# Side-chain swaps in a nanobody against a CENP-V/GFA domain

The target is a CENP-V/GFA domain-containing protein from Pseudoalteromonas, possibly just one domain of it.

Target sequence: MDKCVNVKCQCGKVRGVVSCGNRLFHNRVVCYCDDCQAFVGHLAQQNVLNEYGGSDVFQVSASQLTFTHGHEEIACLTVTREGVHRWFASCCNSPLGNTMNARWPLVGLLHSCIEENLDDVVGPPSGSVFCKFANAAIPVEIKGPWSHKRVVANLVLKIVLWRLLRKNTPSPFYRQGEPLVKPYCLVDKSN

Starting nanobody: QVQLQESGGGLVQPGGSLRLSCAASGLTFRIPAMGWFRQAPGKEREFVAMILWASGRTDYADSVKGRFTISRDNGKNTVYLQMDSLKPEDTAVYYCAARVPAPPPGGVVTLEWSWGQGTQVTVSS

Folding the sequences together gives this model.
């Protein structure tokens, strides 16, 4: 019995499935970075963030995610030119997730596009990262039990494991090393 | 079509200050970003500053960090560039710019800069 969660954009055109039965191949954190906030703000989806500006991120390997419907609606942007690839459903401006590149196995899915309550499936977020960018002081009870260093260390170890196991392929976002959709950049300093 | 109207340029002595304004009209209800570029005589247009509209995040060229401040008026489609500690090398035509969606063939969303007419800033003793 493999646990699965369903990915769905707000209007239902984009749909996918994530396999998440093995805790070695997922992680869950709250991210307060200003680029994550800029991404969600650009889409006019600030309700995705918690009241302190945090995104609830479900981190999985690329091979665990498969889109089943609405591939043509999937779009990509970056906040800065060399930044993280930020994927969204253009049909309804629903944020989906974040990736670095085709070799990097990590997909950071936003809980807002996951139908199931992740607390029930995988448990609450282990901790928080980039808290200095939060809109206000974050209450201790919502930061999660792990220190920033422990959260980062655990993630690095999982990324190394996923890379060794080639969990970056097949990818829902990349083919032959290139993004399936060419990203556009919000902070473009070239004329 | 978006239209950008700059104001606030002029002549100022070294070490002085100016405040540029740019009012945008004809915009869609959501603007990704606005900013300022400049072009000195005989040089290419260069980035000065920008602000992401929704988040308020700012970004600056290294040559102006600490001296220039970009801001916006929430509720009006207007950005400001406060220029302090002006130097002769800041002399240029300053262009207001807005990131606007460009629907390309094939349905891929892209962004491009839309430009104002420019306002002259001259820093001279």
């Amino acid at each position: 019995m493999d646990k699965c969660v369903n990915v769905k954009c707000q209007c239902g055109k984009v749909r996918g499935v994530v396999s998440c039965g093995n805790r070695l191949f997922h992680n869950r954190v709250v991210c307060y970075c200003d680029d994550c906030q800029a991404f969600v703000g650009h889409l006019a989806q600030q309700n995705v963030l918690n009241e302190y500006g945090g995104s609830d991120v479900f981190q999985v390997s690329a091979s665990q995610l498969t889109f089943t419907h609405g591939h043509e609606e999937i779009a990509c942007l970056t906040v800065t030119r060399e930044g993280v690839h930020r994927w969204f459903a253009s049909c309804c401006n629903s944020p989906l997730g974040n990736t670095m590149n085709a070799r990097w196995p990590l997909v950071g899915l936003l809980h807002s596009c996951i139908e199931e309550n992740l607390d029930d499936v995988v448990g609450p977020p282990s901790g928080s990262v980039f808290c200095k960018f939060a809109n206000a002081a974050i209450p201790v009870e919502i930061k999660g039990p792990w220190s920033h260093k422990r959260v980062v260390a655990n993630l690095v170890l999982k990324i190394v494991l996923w890379r060794l196991l080639r969990k970056n392929t097949p990818s829902p976002f990349y083919r032959q090393g290139e993004p399936l959709v060419k990203p556009y950049c919000l902070v473009d300093k070239s004329n | 079509q978006v239209q950008l109207q700059e104001s606030g340029g002029g002549l100022v002595q070294p070490g002085g200050s100016l405040r540029l304004s740019c009012a945008a009209s004809g915009l869609t209800f959501r603007i990704p970003a606005m900013g300022w570029f400049r072009q000195a005589p005989g040089k290419e247009r260069e980035f000065v500053a920008m602000i992401l509209w929704a988040s308020g995040r700012t970004d600056y060229a290294d040559s102006v960090k600490g001296r220039f401040t970009i801001s916006r008026d929430n509720g009006k489609n207007t950005v400001y560039l406060q220029m302090d500690s002006l130097k002769p090398e800041d002399t240029a035509v300053y262009y207001c710019a807005a990131r606007v969606p460009a629907p390309p063939p094939g349905g891929v969303v892209t962004l491009e800069w839309s430009w104002g007419q420019g306002t002259q800033v001259t820093v001279s003793s």

The target site spans helical residues between D34 and Q46, strand residues A75 and F88, and loops that include V79, S90 and the stretch from Y184 to N191. Numbering is sequential along each chain, with no antibody scheme applied.

Every structure and outcome here is a model's prediction, untested by experiment. All swaps are in the binder, and each variant is compared with the parent sequence, the best design so far.

## P101->V

Q: Would the P101->V variant outcompete the parent sequence for the target?

A: No, it is predicted to lose. Valine frees the CDR3 backbone from proline's ring, but neither design docks convincingly, so contacts offer no explanation.

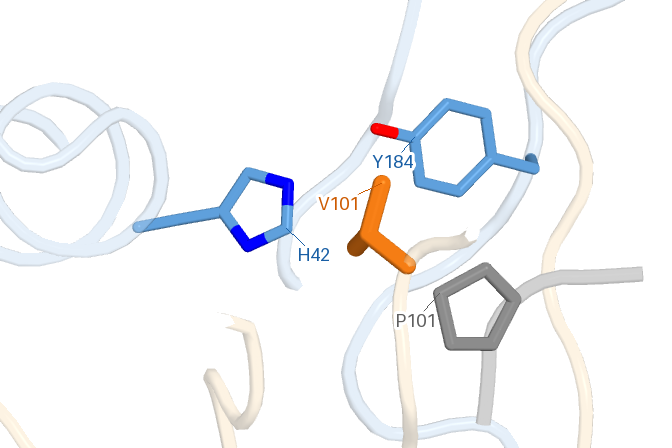
P101->V near target H42 and Y184, with the old side chain gray, the new one orange and target residues blue. Each close-up shows one of several predicted models, with close polar atoms joined by dashes; the description keeps to bonds found in a majority of the models.

## L52->A/S55->T/R99->N/V109->L

Q: What's L52->A/S55->T/R99->N/V109->L likely to do to binding?

A: Diminish it, the model predicts. With two swaps in CDR2, two in CDR3 and still no reliable binding mode, the cause is unclear. The starting sequence stays.

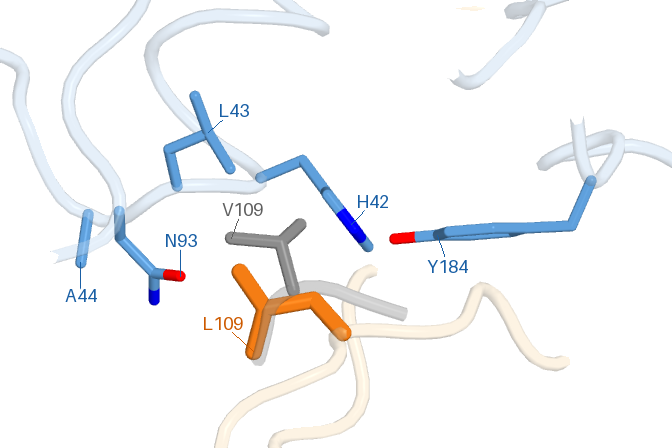
V109->L with target H42, L43, A44, N93 and Y184, the old binder overlaid on the new pose.

## P103->K/W113->N

Q: How's predicted binding affected by P103->K/W113->N?

A: Positively, and a credible pose emerges. In CDR3, K103 finds no lasting partner, while N113 grazes target D188 and S190. A small polar side chain may suit those neighbours better than tryptophan, though neither swap is tested alone. Both carry forward.

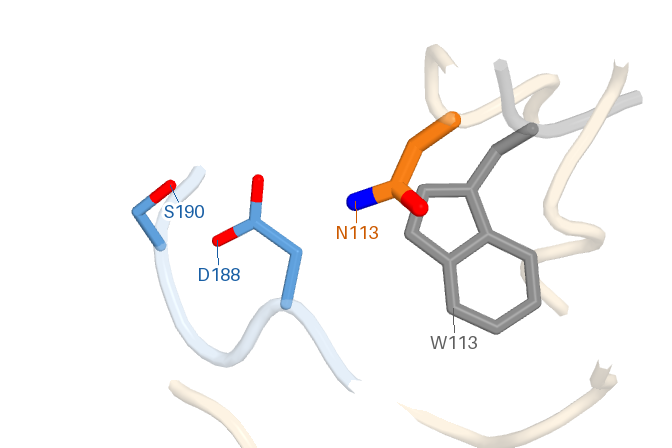
W113->N beside target D188 and S190.

## P32->A/R57->F/V109->I/T110->V

Q: Would P32->A/R57->F/V109->I/T110->V outcompete the parent sequence?

A: No, it is expected to lose badly, and its pose becomes uncertain. In the parent sequence, CDR1's P32 rests against target H42, CDR2's R57 forms salt bridges with target D34 and D35, and CDR3's V109 and T110 brush target Y184. Phenylalanine cannot pair with acids, making it one suspect among the four swaps.

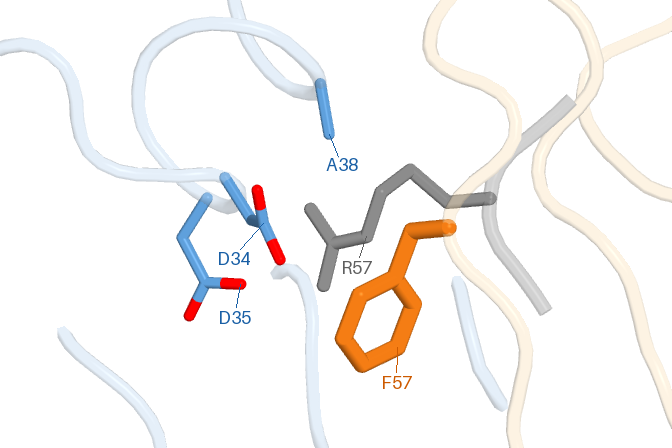
R57->F with target D34, D35 and A38.

## W53->T

Q: What's W53->T likely to do to binding?

A: Enhance it, by prediction, so it is kept. Neither side chain at this CDR2 position touches the target consistently, so contacts don't explain the gain. Shedding a bulky ring may help the loop settle.

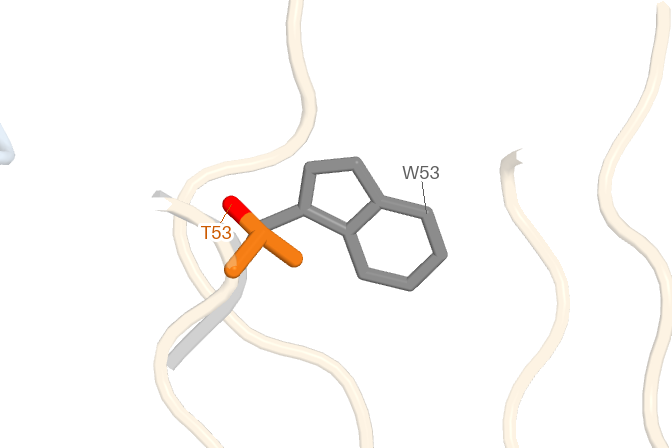
W53->T, with no target residue close enough to draw.

## M50->H/L52->M

Q: How's modelled binding affected by M50->H/L52->M?

A: Very negatively, with no dependable pose left. In the parent sequence's CDR2, M50 lies against target V187, and L52 against target L186 and V187. Polar histidine may suit this greasy patch poorly, or methionine may fit less snugly than leucine.

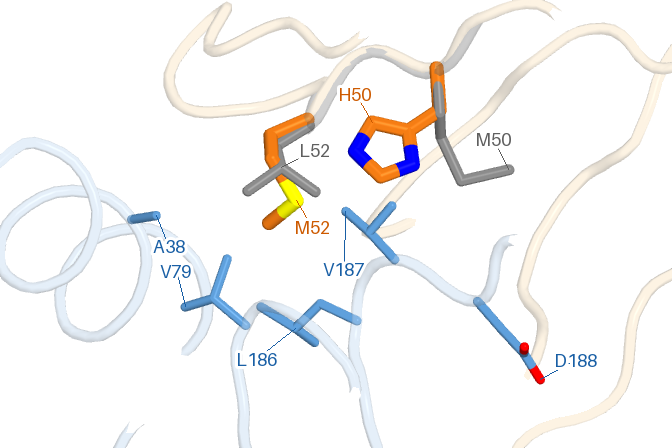
M50->H/L52->M overlaid on the earlier pose, with target A38, V79, L186, V187 and D188.

## V108->P/V109->I

Q: Would V108->P/V109->I outcompete the parent sequence?

A: Yes, in the model it would, and both CDR3 swaps stay. Position 108 has no regular contact before or after. V109 only skims target Y184, whereas I109 nestles against both Y184 and F88. Its extra carbon plausibly improves the fit to these aromatic rings, though proline may also help by stiffening the loop.

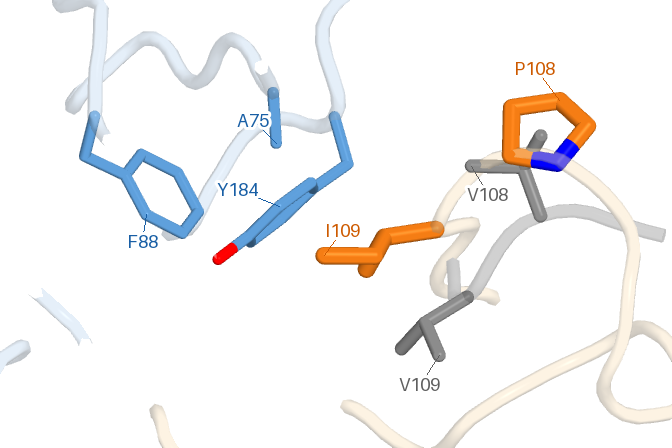
V108->P/V109->I with target A75, F88 and Y184.

## A54->V/P101->V

Q: What's A54->V/P101->V likely to do to binding?

A: Sharply diminish it, the model suggests. CDR2's A54 lightly touches target G41 and H42, while V54 presses on G41. Position 101 in CDR3 has no stable partner either way. These small contact changes don't account for so large a drop.

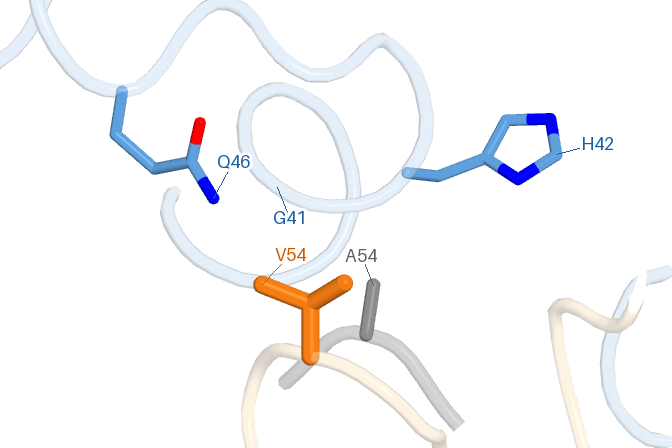
A54->V with target G41, H42 and Q46.

## P32->T/I109->T

Q: How's computed binding affected by P32->T/I109->T?

A: Very negatively. T32 keeps proline's contact with target H42, but T109 retains only target Y184, losing F88. Binder R99 gives up its salt bridge to target D188, and its hydrogen bond shifts from the backbone of C185 to that of D188. New contacts from binder F37 to target N191 and binder Y60 to target K189 evidently don't compensate. Threonine may be too small and polar for the aromatic pair, although the swap at 32 could share responsibility.

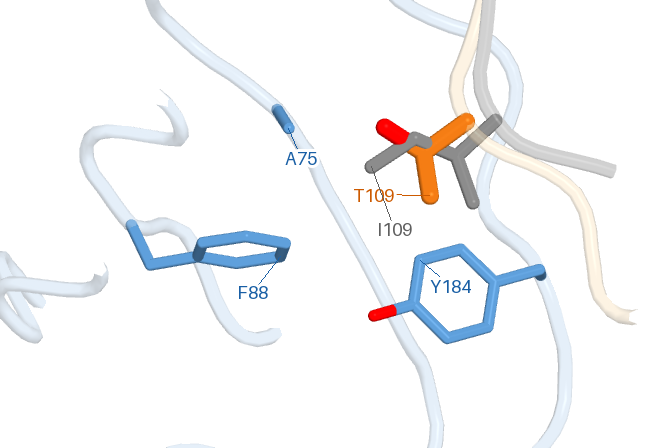
I109->T with target A75, F88 and Y184.

## L52->F/R57->A

Q: Would L52->F/R57->A outcompete the parent sequence?

A: No, it is predicted to fall far behind, without a trustworthy pose. Beforehand, binder L52 sits against target L186 and V187, while binder R57 pairs with target D35 and leans on V79. Alanine removes that charge and reach, and phenylalanine may crowd the hydrophobic patch.

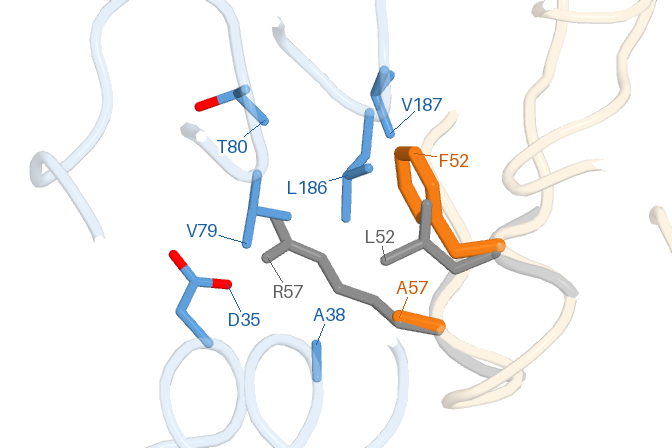
L52->F/R57->A overlaid on the earlier pose, with target D35, A38, V79, L186 and V187.

## R30->S/R99->K

Q: What's R30->S/R99->K likely to do to binding?

A: Greatly diminish it in the model, which no longer places the binder reliably. In the parent sequence, CDR1's R30 hydrogen-bonds to the backbone of target H42. CDR3's R99 bonds to the backbone of target C185 and forms a salt bridge with D188. Lysine keeps the charge but may be unable to serve both partners as arginine's broad tip does. R30->S could also contribute.

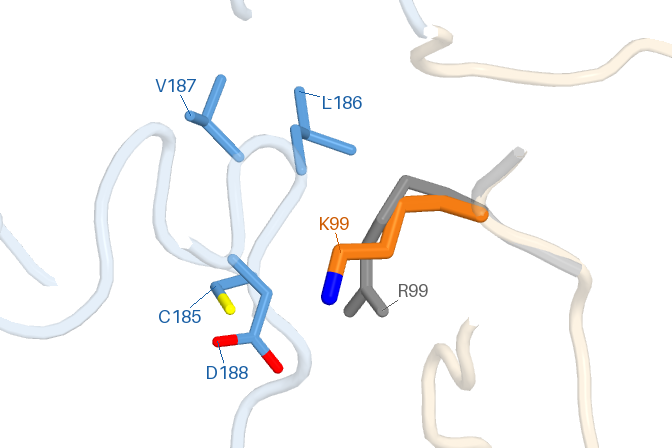
R99->K overlaid on the earlier pose, with target C185, L186, V187 and D188.

## R30->S/A54->V/P101->V/L111->A

Q: How's predicted binding affected by R30->S/A54->V/P101->V/L111->A?

A: Positively, and all four carry forward. S30 trades the hydrogen bond to target H42 for a faint touch, and V54 rests on target G41. In CDR3, V101 now reaches target Y184, while A111 keeps Y184 but releases L186. Binder P32 picks up target L186, and binder R57 gains a salt bridge to target D34. Binder L52 leaves target L186 and V187, and binder S55 leaves target A38.

Three of these swaps appear in earlier losing variants, so context seems to matter. Trimming position 111 may make room for V101 and let the interface shift, but no variant isolates that effect.

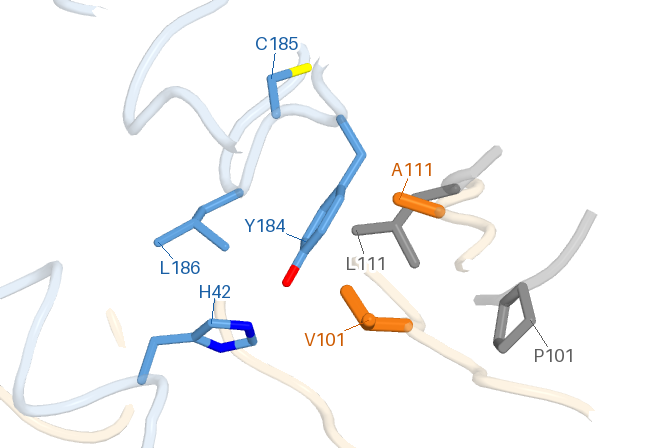
L111->A/P101->V with target H42, Y184, C185 and L186.

## F29->S/A102->R

Q: Would F29->S/A102->R outcompete the parent sequence?

A: Yes, it is expected to, and both swaps are retained. Neither position 29 in CDR1 nor 102 in CDR3 engages the target steadily, before or after, and a hydrogen bond from binder R45's backbone to target N191 disappears. The contacts leave this gain unexplained.

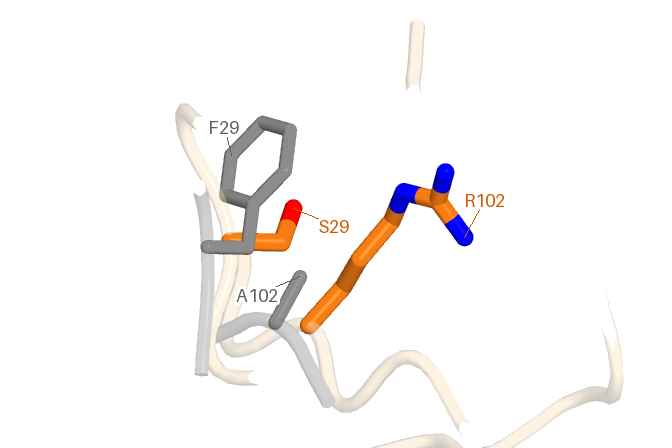
F29->S/A102->R, with no target residue close enough to draw.

## R99->V

Q: What's R99->V likely to do to binding?

A: Severely diminish it, by prediction, leaving the pose in doubt. Binder R99 hydrogen-bonds to the backbone of target C185, lies along L186 and D188, and pairs with D188's charge. Short, nonpolar valine can make neither polar link. Since this swap comes alone, it strongly suggests that arginine anchors this binding mode.

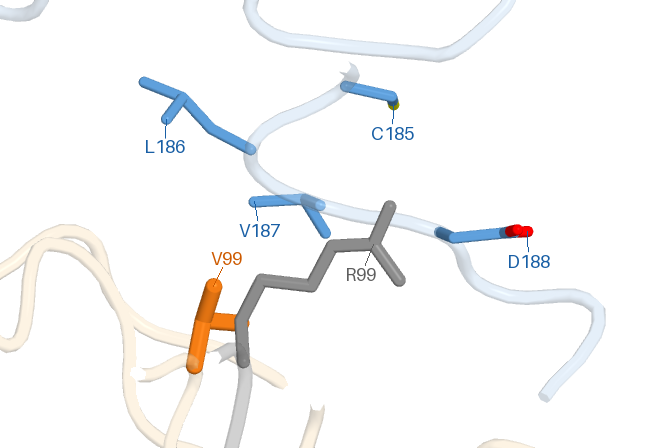
R99->V with target C185, L186, V187 and D188.

## R57->W/R99->Y

Q: How's modelled binding affected by R57->W/R99->Y?

A: It isn't, really, but the binder docks differently. The arginines' salt bridges to target D34, D35 and D188 vanish. W57 instead meets target R150, A153, N154 and L157, and Y99 meets target V160 and R163. This tie involves another surface, so it doesn't show that aromatics suit the original site. The parent sequence stays.

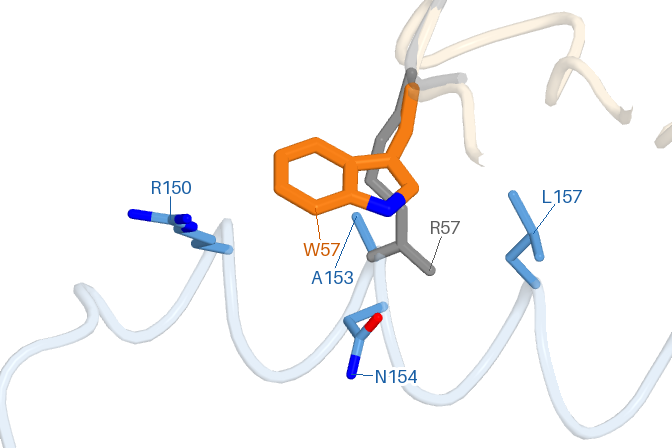
R57->W with target R150, A153, N154 and L157, the old binder overlaid on the new pose.

## R57->V

Q: Would R57->V outcompete the parent sequence?

A: No, it is predicted to lose. Binder V57 still touches target D34, but lacks arginine's hydrogen bond to that residue's backbone and its salt bridges to D34 and D35. The penalty is milder than for R99->V, suggesting a useful but less critical anchor.

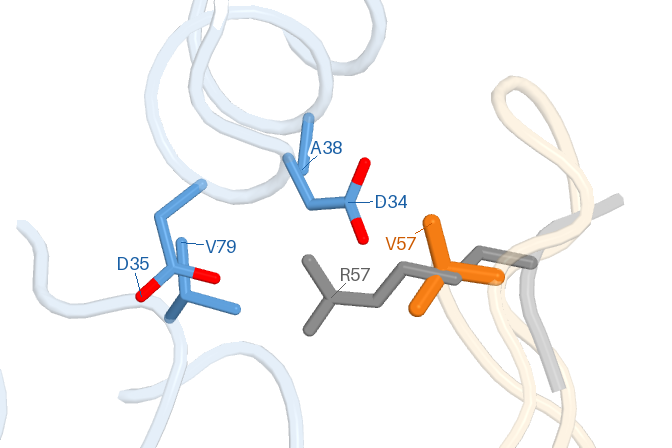
R57->V with target D34, D35, A38 and V79.

## The resulting design

The overall best carries F29->S/R30->S/W53->T/A54->V/P101->V/A102->R/P103->K/V108->P/V109->I/L111->A/W113->N. It is predicted to bind far better than the start, with a confidently modelled interface.

Final sequence: QVQLQESGGGLVQPGGSLRLSCAASGLTSSIPAMGWFRQAPGKEREFVAMILTVSGRTDYADSVKGRFTISRDNGKNTVYLQMDSLKPEDTAVYYCAARVVRKPPGGPITAENSWGQGTQVTVSS

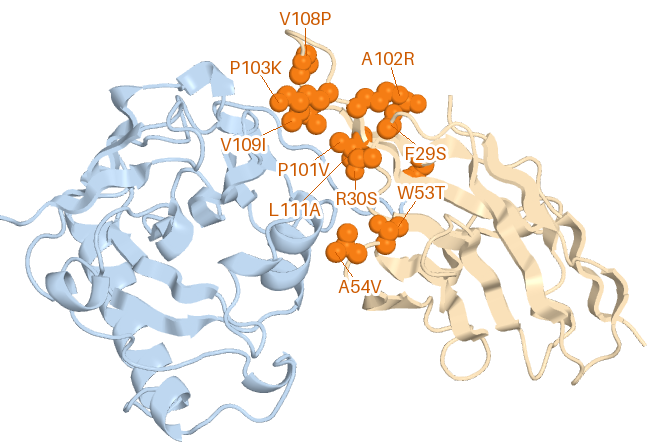
The final complex, with the target pale blue, the binder pale orange and side chains that differ from the start as orange spheres.

## What this target wants

At this site, the predictions favor arginine at binder 99, linking target D188 and the C185 backbone, and at binder 57, facing target D34 and D35. Single swaps support both.

They also favor nonpolar contacts: binder I109 against target F88 and Y184, compact V101 and A111 beside Y184, P32 on target H42 and L186, M50 on target V187, and V54 on target G41. These preferences rest on combined swaps and are less certain.

In the final model, binder K103 and N113 hydrogen-bond to the backbones of target S90 and D188, respectively. Target K189 pairs with binder D59 and lies against framework F37 and F47, while framework R45 and W115 meet target N191.

The predictions argue against replacing either anchoring arginine and against tryptophan at binder 53. More tentatively, they disfavor polar side chains at binder 50 and 109, and replacing binder L52.